Biochemist: The target is a winged helix DNA-binding protein from Alphaproteobacteria: MPALSEMEFALVIQSNAYHRWIARCAAAAGGQGLSAMDVQILHAVNHRGRTKSLTELTMMFNIDDTHVVAYALKKLEAQKLVKSGRRGKEKTVAITGAGAALCLRYREVREALLVSGMKQLGMDEARLSELAALMRMLSGQYDQASRAAASL

The starting minibinder is: SDGRDEAFIWYVFFWDDSEEDDRRLRRIAERLIRRIPEALREGGDSPEGRDRIARYLRLIKAILILLQ

Folding the sequences together gives this model.
Amino acid sequence: MPALSEMEFALVIQSNAYHRWIARCAAAAGGQGLSAMDVQILHAVNHRGRTKSLTELTMMFNIDDTHVVAYALKKLEAQKLVKSGRRGKEKTVAITGAGAALCLRYREVREALLVSGMKQLGMDEARLSELAALMRMLSGQYDQASRAAASL
Amino acid sequence: SDGRDEAFIWYVFFWDDSEEDDRRLRRIAERLIRRIPEALREGGDSPEGRDRIARYLRLIKAILILLQ
């Protein structure tokens, strides 16, 4: 099925472009050297300015990502974007003023450079929602095939 | 749909700060809670059923974190 292969190649290209964009947007917002995962975790810590535990963040990003979350938090703290603390025996993390400012500037850059361009491209909310629905359907099919393959 | 509800949870987690979104999150949690007994009856002992229940529980926990 040639069209499936075409879609799979497009997926790789889109994934690379998306991750590059996140890093570039963060750099423009003042955060140098942050990966896409680092930026995502930073925004999770920033949500409503509430202190969060490592357990809560790990739950948000799936248990299998525990080491990735911990590594990202270490990088973010080294740049003073978050600050570690404790609640009893449990490690916590809170956003700093610099971290919150970065998240705000990131959103502003994203709105100015990406979101506005999507409207000009004709990628309105209805088309984006249709695409997202197709992507979820394909993810389900890949997961089903993966489970079947594991049973061989 | 479950996929649209999960996408909304992640949207709120990264971008949103409105009370209207909190109400929508509560409605999503209520739907997920009601679906767990149904998923158990539909083969909760199969690998697919266990994955579905685990996902519902993870999403409910994520909503509870957001609503704190």

Structural biologist: Every structure and binding effect here is computed, not measured.

Biochemist: What do the binder swaps p.Ser18Asp, p.Asp22Ser and p.Asp51Ala do?

Structural biologist: Ser18's backbone and Asp22's charge engage target Arg48, while Asp51 grazes target Arg147. Together the swaps are predicted to be harmless but no help, so the starting design remains the parent. Positions 18 and 51 lose contact, and Ser22 hydrogen-bonds to Arg48. New bonds from binder Asp17 and Leu67 to target His47 and Arg48 may offset the lost salt bridge.

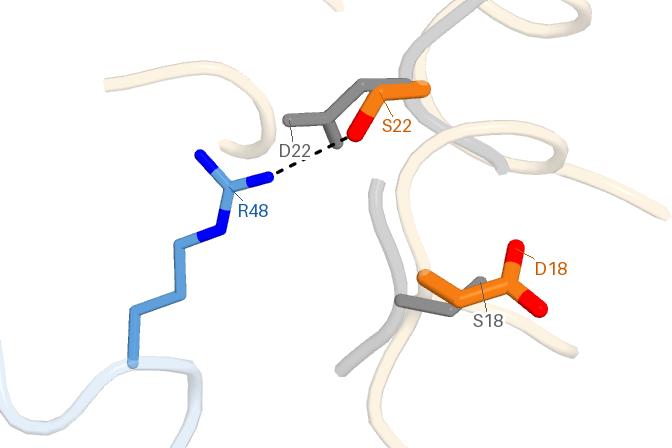
Swaps p.Asp22Ser and p.Ser18Asp by target Arg48, with old side chains gray, new ones orange and target residues blue. Here and below, any dashes link polar atoms that lie close in one sampled model; the text follows the consensus of the predictions, so the two can differ.

Biochemist: What about p.Phe13Asn, in the first helix?

Structural biologist: Phe13 rests against target Ala44, Met60 and Phe61. Predicted binding is weaker, and the candidate cannot be placed reliably. A small polar amide probably suits this greasy patch poorly.

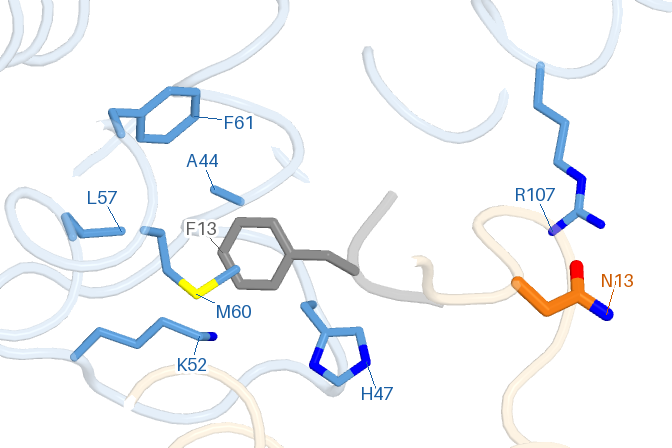
Swap p.Phe13Asn, laid onto the parent's pose, near target Ala44, Met60 and Phe61.

Biochemist: And p.Phe14Met with p.Asp16Gly?

Structural biologist: Phe14 lies against target Gln40 and His43, and Asp16, in the following loop, brushes target His47 and Arg48. Predicted affinity rises sharply, making this the parent. Met14 keeps the same partners, while Gly16's backbone hydrogen-bonds to His47. Glycine's flexibility may let the loop settle closer, though neither swap is tested alone.

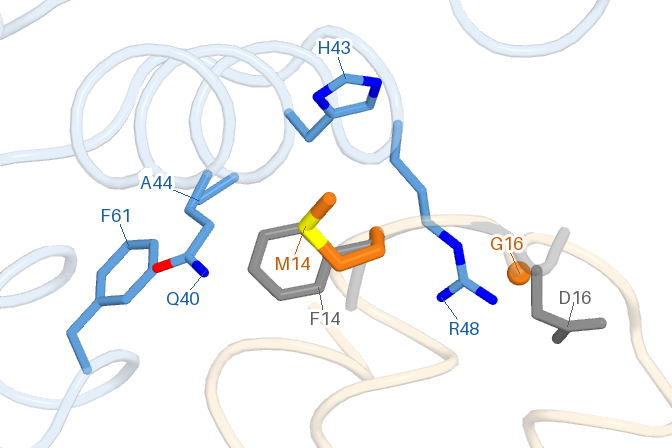
Swaps p.Phe14Met and p.Asp16Gly with target Gln40, His43 and Arg48.

Biochemist: How does p.Phe13Met fare?

Structural biologist: The ring still sits on target Ala44, Met60 and Phe61. Replacing it is predicted to strengthen binding, and the swap carries forward. Methionine touches the same residues, so the contacts don't explain the gain. Perhaps a flexible hydrophobic chain fits more comfortably than a rigid ring.

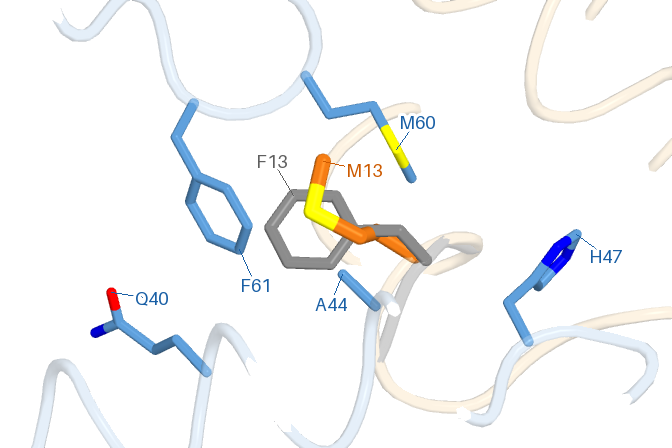
Swap p.Phe13Met beside target Ala44, Met60 and Phe61.

Biochemist: What happens with p.Ile28Val, p.Glu48Ser and p.Ala62Val?

Structural biologist: Ile28 and Glu48 have no lasting target contact, and Ala62, in the third helix, just reaches target Met59 and Met60. The set is predicted to be helpful and becomes the parent. Val62 nestles against both methionines, plausibly filling space, while the other two stay off the interface. Binder Met14 gains target Phe61, although binder Met13, Trp15 and Ile65 each lose some packing. No single swap can be credited.

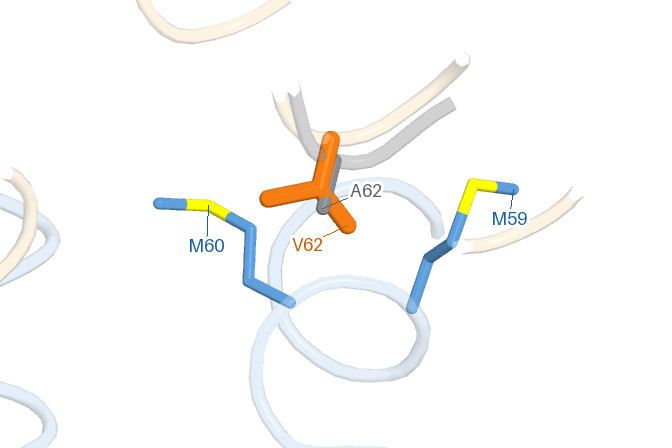
Swap p.Ala62Val beside target Met59 and Met60.

Biochemist: What about p.Gly16Gln, p.Asp17Glu and p.Val62Leu?

Structural biologist: The backbones of Gly16 and Asp17 bond to target His47 and Arg48, and Val62 meets both target methionines. Predicted affinity falls steeply, so the parent stays. Gln16 only skims His47, Glu17 still engages Arg48, and Leu62 loses target Met59. Binder Arg58 also loses its bond to Met59's backbone. Both loop and helix may fit less well.

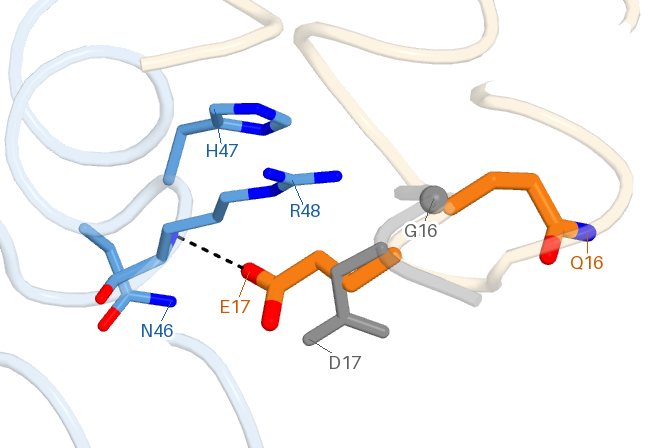
Swaps p.Asp17Glu and p.Gly16Gln near target Asn46, His47 and Arg48.

Biochemist: And p.Gly16Pro, p.Arg58Lys and p.Leu67Phe?

Structural biologist: Gly16 bonds to target His47, Arg58 bonds to target Met59 and Asn62, and Leu67 has no stable partner. Predicted binding is much weaker. Pro16 touches target Arg107 instead, Lys58 loses the bond to Met59's backbone, and Phe67 grazes target Arg48 and Arg50. Proline is rigid and lacks a backbone NH, which may disrupt the loop, but the blame could be shared.

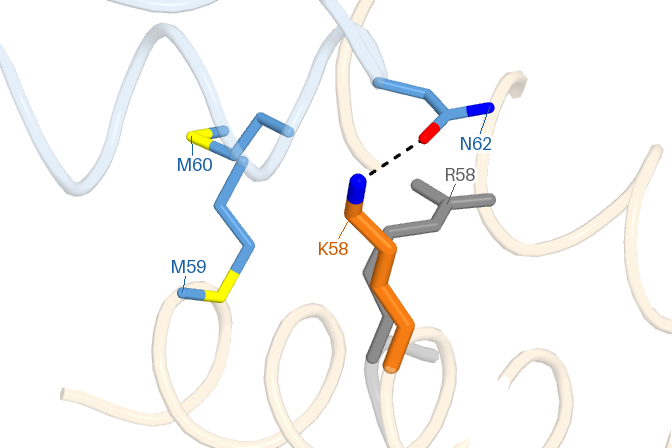
Swap p.Arg58Lys with target Met59, Met60 and Asn62.

Biochemist: What do p.Trp10Tyr, p.Trp15Tyr and p.Asp17Tyr do?

Structural biologist: Trp10 covers target Gln40 and Phe61, Trp15 covers target His43, Tyr106 and Arg110, and Asp17 bonds to target Arg48. The trio is predicted to diminish binding greatly. Each tyrosine forms hydrogen bonds, but position 10 loses Phe61, and position 15 loses His43 and Tyr106. Polar bonds probably cannot replace the broad surfaces of the indole rings.

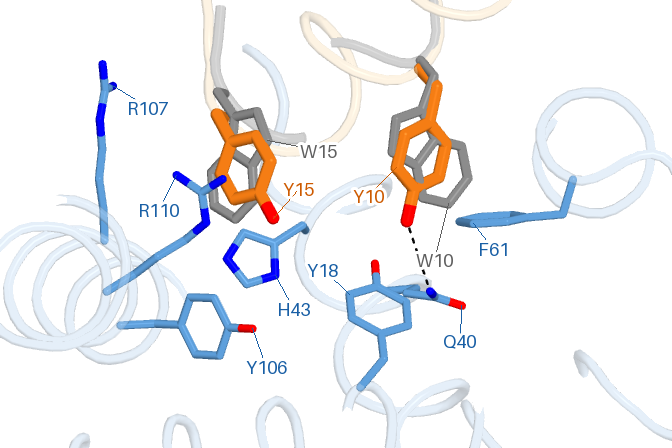
Swaps p.Trp15Tyr and p.Trp10Tyr among target Gln40, His43, Phe61, Tyr106 and Arg110.

Biochemist: How about p.Trp10Thr with p.Leu66Tyr?

Structural biologist: Trp10 lies on target Gln40 and Phe61, and Leu66 on target His47. Predicted affinity falls a long way, and no dependable pose emerges. Threonine may leave a hollow, or tyrosine may crowd His47.

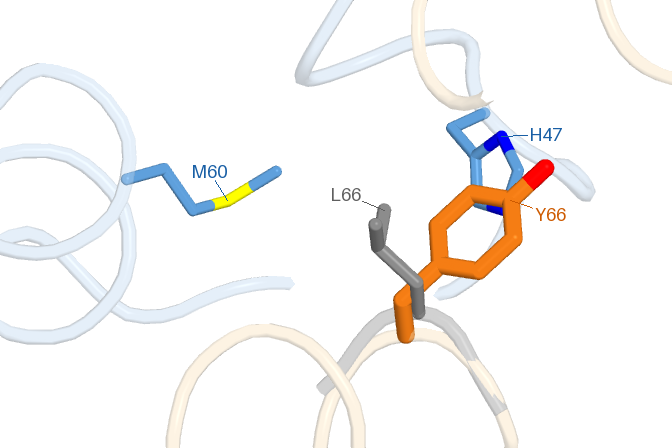
Swap p.Leu66Tyr, laid onto the parent's pose, near target His47 and Met60.

Biochemist: And p.Val62Leu by itself?

Structural biologist: Val62 spans target Met59 and Met60. The swap is predicted to be harmful. Leucine holds only Met60, and neighboring contacts shift, with binder Met14 trading target Phe61 for Ala44. Compact valine seems to fit this space better than a longer chain.

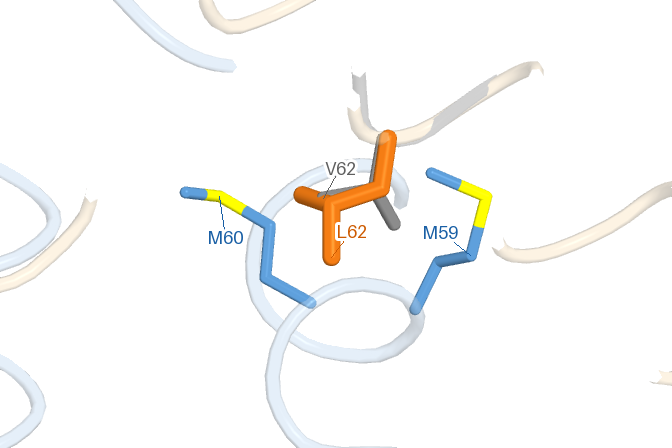
Swap p.Val62Leu beside target Met59 and Met60.

Biochemist: What comes of p.Ser18Glu with p.Arg58Asp?

Structural biologist: Ser18 now only brushes target Arg48, while Arg58 grips target Met59 and Asn62. The pair is predicted to weaken binding. Neither new residue keeps a steady contact, although binder Asp17 gains a salt bridge to Arg48. Aspartate is probably too short for arginine's job, and its side chain cannot donate the same hydrogen bonds.

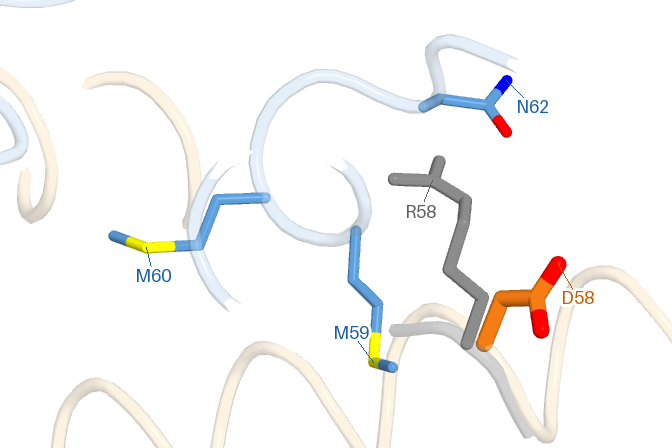
Swap p.Arg58Asp near target Met59, Met60 and Asn62.

Biochemist: What about p.Gly3Gln and p.Trp15Pro?

Structural biologist: Gly3 grazes target Arg136. Trp15 lies across target His43, Tyr106 and Arg110, and its backbone bonds to target Arg107. Predicted binding is far weaker, with no trustworthy placement. Proline removes the large ring and may distort the helix end, making it the likelier culprit.

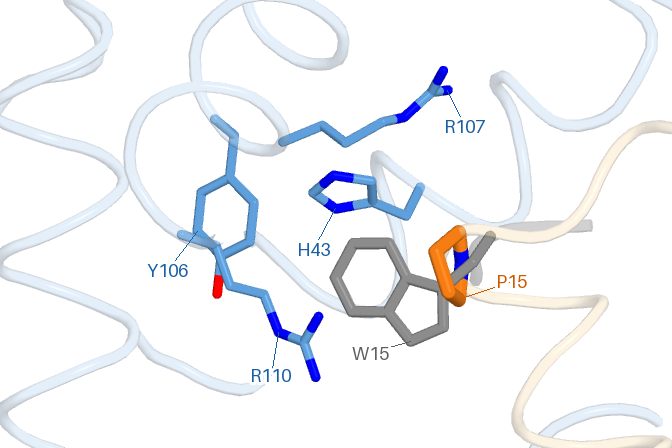
Swap p.Trp15Pro with target His43, Tyr106, Arg107 and Arg110.

Biochemist: And p.Asp17Tyr with p.Ile65Trp?

Structural biologist: Asp17's backbone bonds to target Arg48, and Ile65 leans on target Glu56 and Met60. Predicted affinity falls. Trp65 keeps both partners and adds a hydrogen bond to Glu56, but Tyr17 scarcely reaches Arg48. The loosened loop may cost more than the new bond repays.

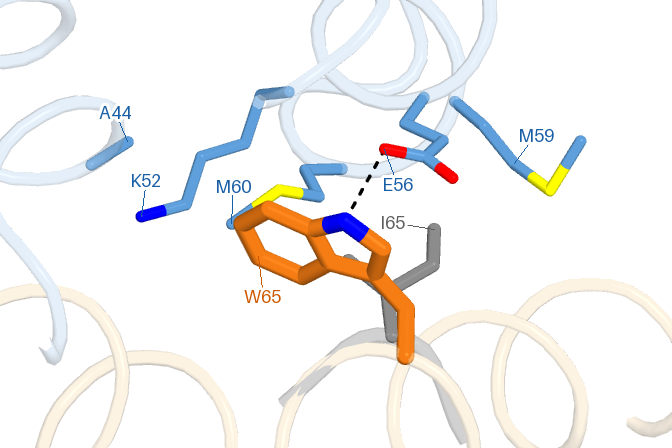
Swap p.Ile65Trp near target Lys52, Glu56 and Met60.

Biochemist: How does p.Arg58Trp do?

Structural biologist: Arg58 lies along target Met59 and Asn62, hydrogen-bonding to both. This swap is predicted to diminish binding. Tryptophan retains the packing and the Met59 bond but loses the Asn62 bond, and binder Val62 slips off Met59. Arginine's flexible reach and multiple donors seem to serve better than bulk.

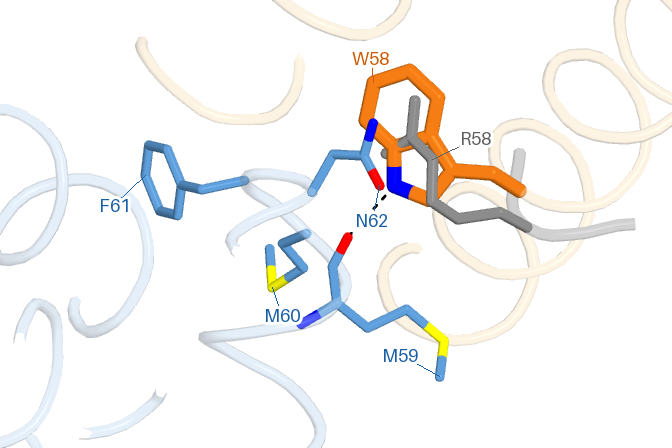
Swap p.Arg58Trp beside target Met59, Phe61 and Asn62.

Biochemist: What happens with p.Arg4His, p.Met14Glu and p.Val62Trp?

Structural biologist: Arg4 skims target Arg136, Met14 contacts target Gln40, His43 and Phe61, and Val62 sits on target Met59 and Met60. The combination is predicted to be very harmful. His4 and Trp62 keep those partners, but Glu14 has only glancing contacts, and binder Met13 loses Met60. A charge at position 14 may resist burial, and Trp62 may crowd its neighbors.

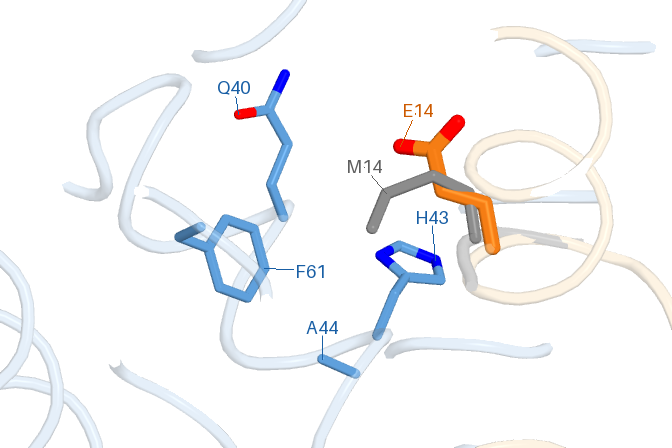
Swap p.Met14Glu among target Gln40, His43, Ala44 and Phe61.

Biochemist: And p.Met13Val, p.Arg58Lys and p.Leu66Asn?

Structural biologist: Met13 touches target Met60 and Phe61, Arg58 holds target Met59 and Asn62, and Leu66 meets target His47. Predicted binding is much weaker, and the pose is uncertain. Shorter valine and polar asparagine could both sacrifice hydrophobic contact, but their effects cannot be separated from lysine's.

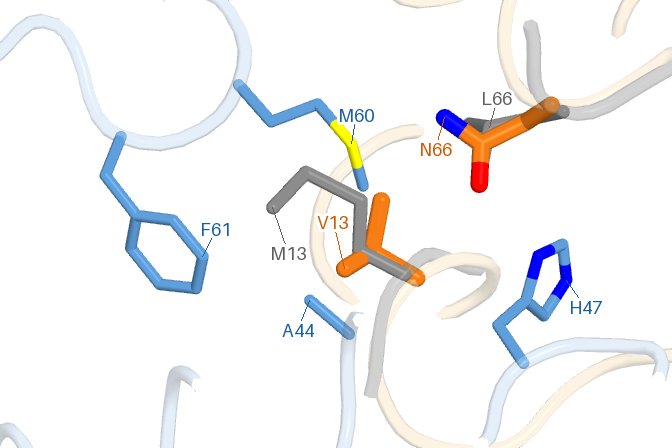
Swaps p.Met13Val and p.Leu66Asn near target Ala44, His47, Met60 and Phe61.

Biochemist: What about p.Val12Ser, p.Met14Ser and p.Arg58Met?

Structural biologist: Val12 rests on target His47, Met14 on target Gln40, His43 and Phe61, and Arg58 on target Met59 and Asn62. These swaps are predicted to weaken binding severely. Ser12's backbone bonds to His47, but Ser14 keeps only His43, and Met58 keeps only packing against Asn62. Lost surface and arginine's missing hydrogen bonds probably add up.

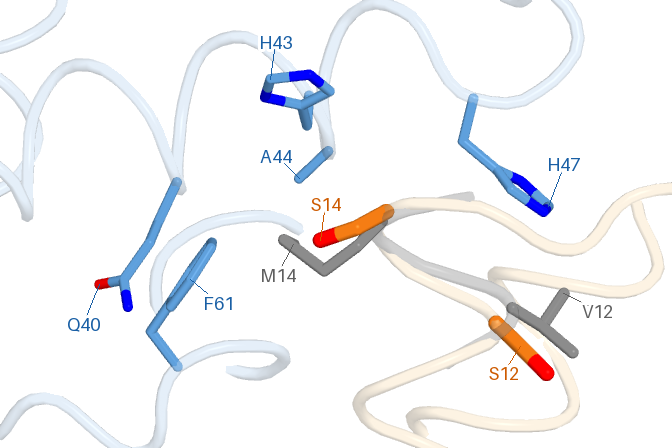
Swaps p.Met14Ser and p.Val12Ser with target Gln40, His43, His47 and Phe61.

Biochemist: Which candidate is best overall?

Structural biologist: The parent carrying p.Phe13Met, p.Phe14Met, p.Asp16Gly, p.Ile28Val, p.Glu48Ser and p.Ala62Val. Its interface is confidently modelled, and predicted binding is far stronger than at the start. Its sequence is: SDGRDEAFIWYVMMWGDSEEDDRRLRRVAERLIRRIPEALREGGDSPSGRDRIARYLRLIKVILILLQ

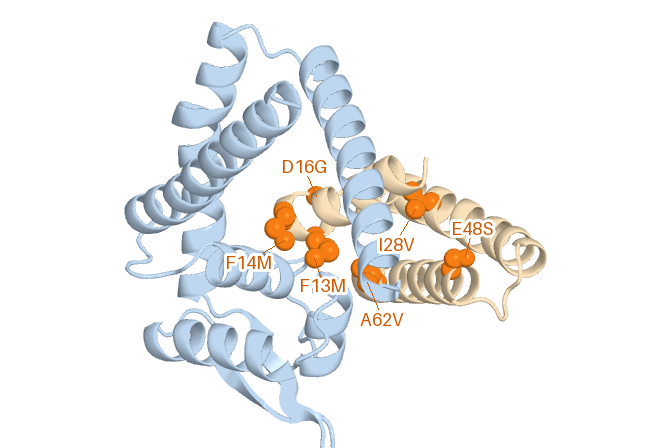
The final complex, with the target pale blue, the binder pale orange and side chains that differ from the start as orange spheres.

Biochemist: So what does this target want from a binder?

Structural biologist: The predictions favor a hydrophobic first helix, with Trp10, Met13 and Met14 covering target Gln40, His43, Met60 and Phe61, and Trp15 reaching target Tyr106 and Arg110. In the loop, they favor Gly16 and Asp17, whose backbones bond to target His47 and Arg48. Binder Val12 and Leu66 also touch that histidine, and binder Asp22 pairs with that arginine. On the third helix, they favor Arg58 for hydrogen bonds to target Met59 and Asn62, with compact Val62 and Ile65 against target Met60.

Single swaps argue against asparagine at binder position 13, leucine at 62 and tryptophan at 58. Less directly, combined swaps argue against shrinking either tryptophan, making position 14 small or charged, and putting proline at 15 or 16.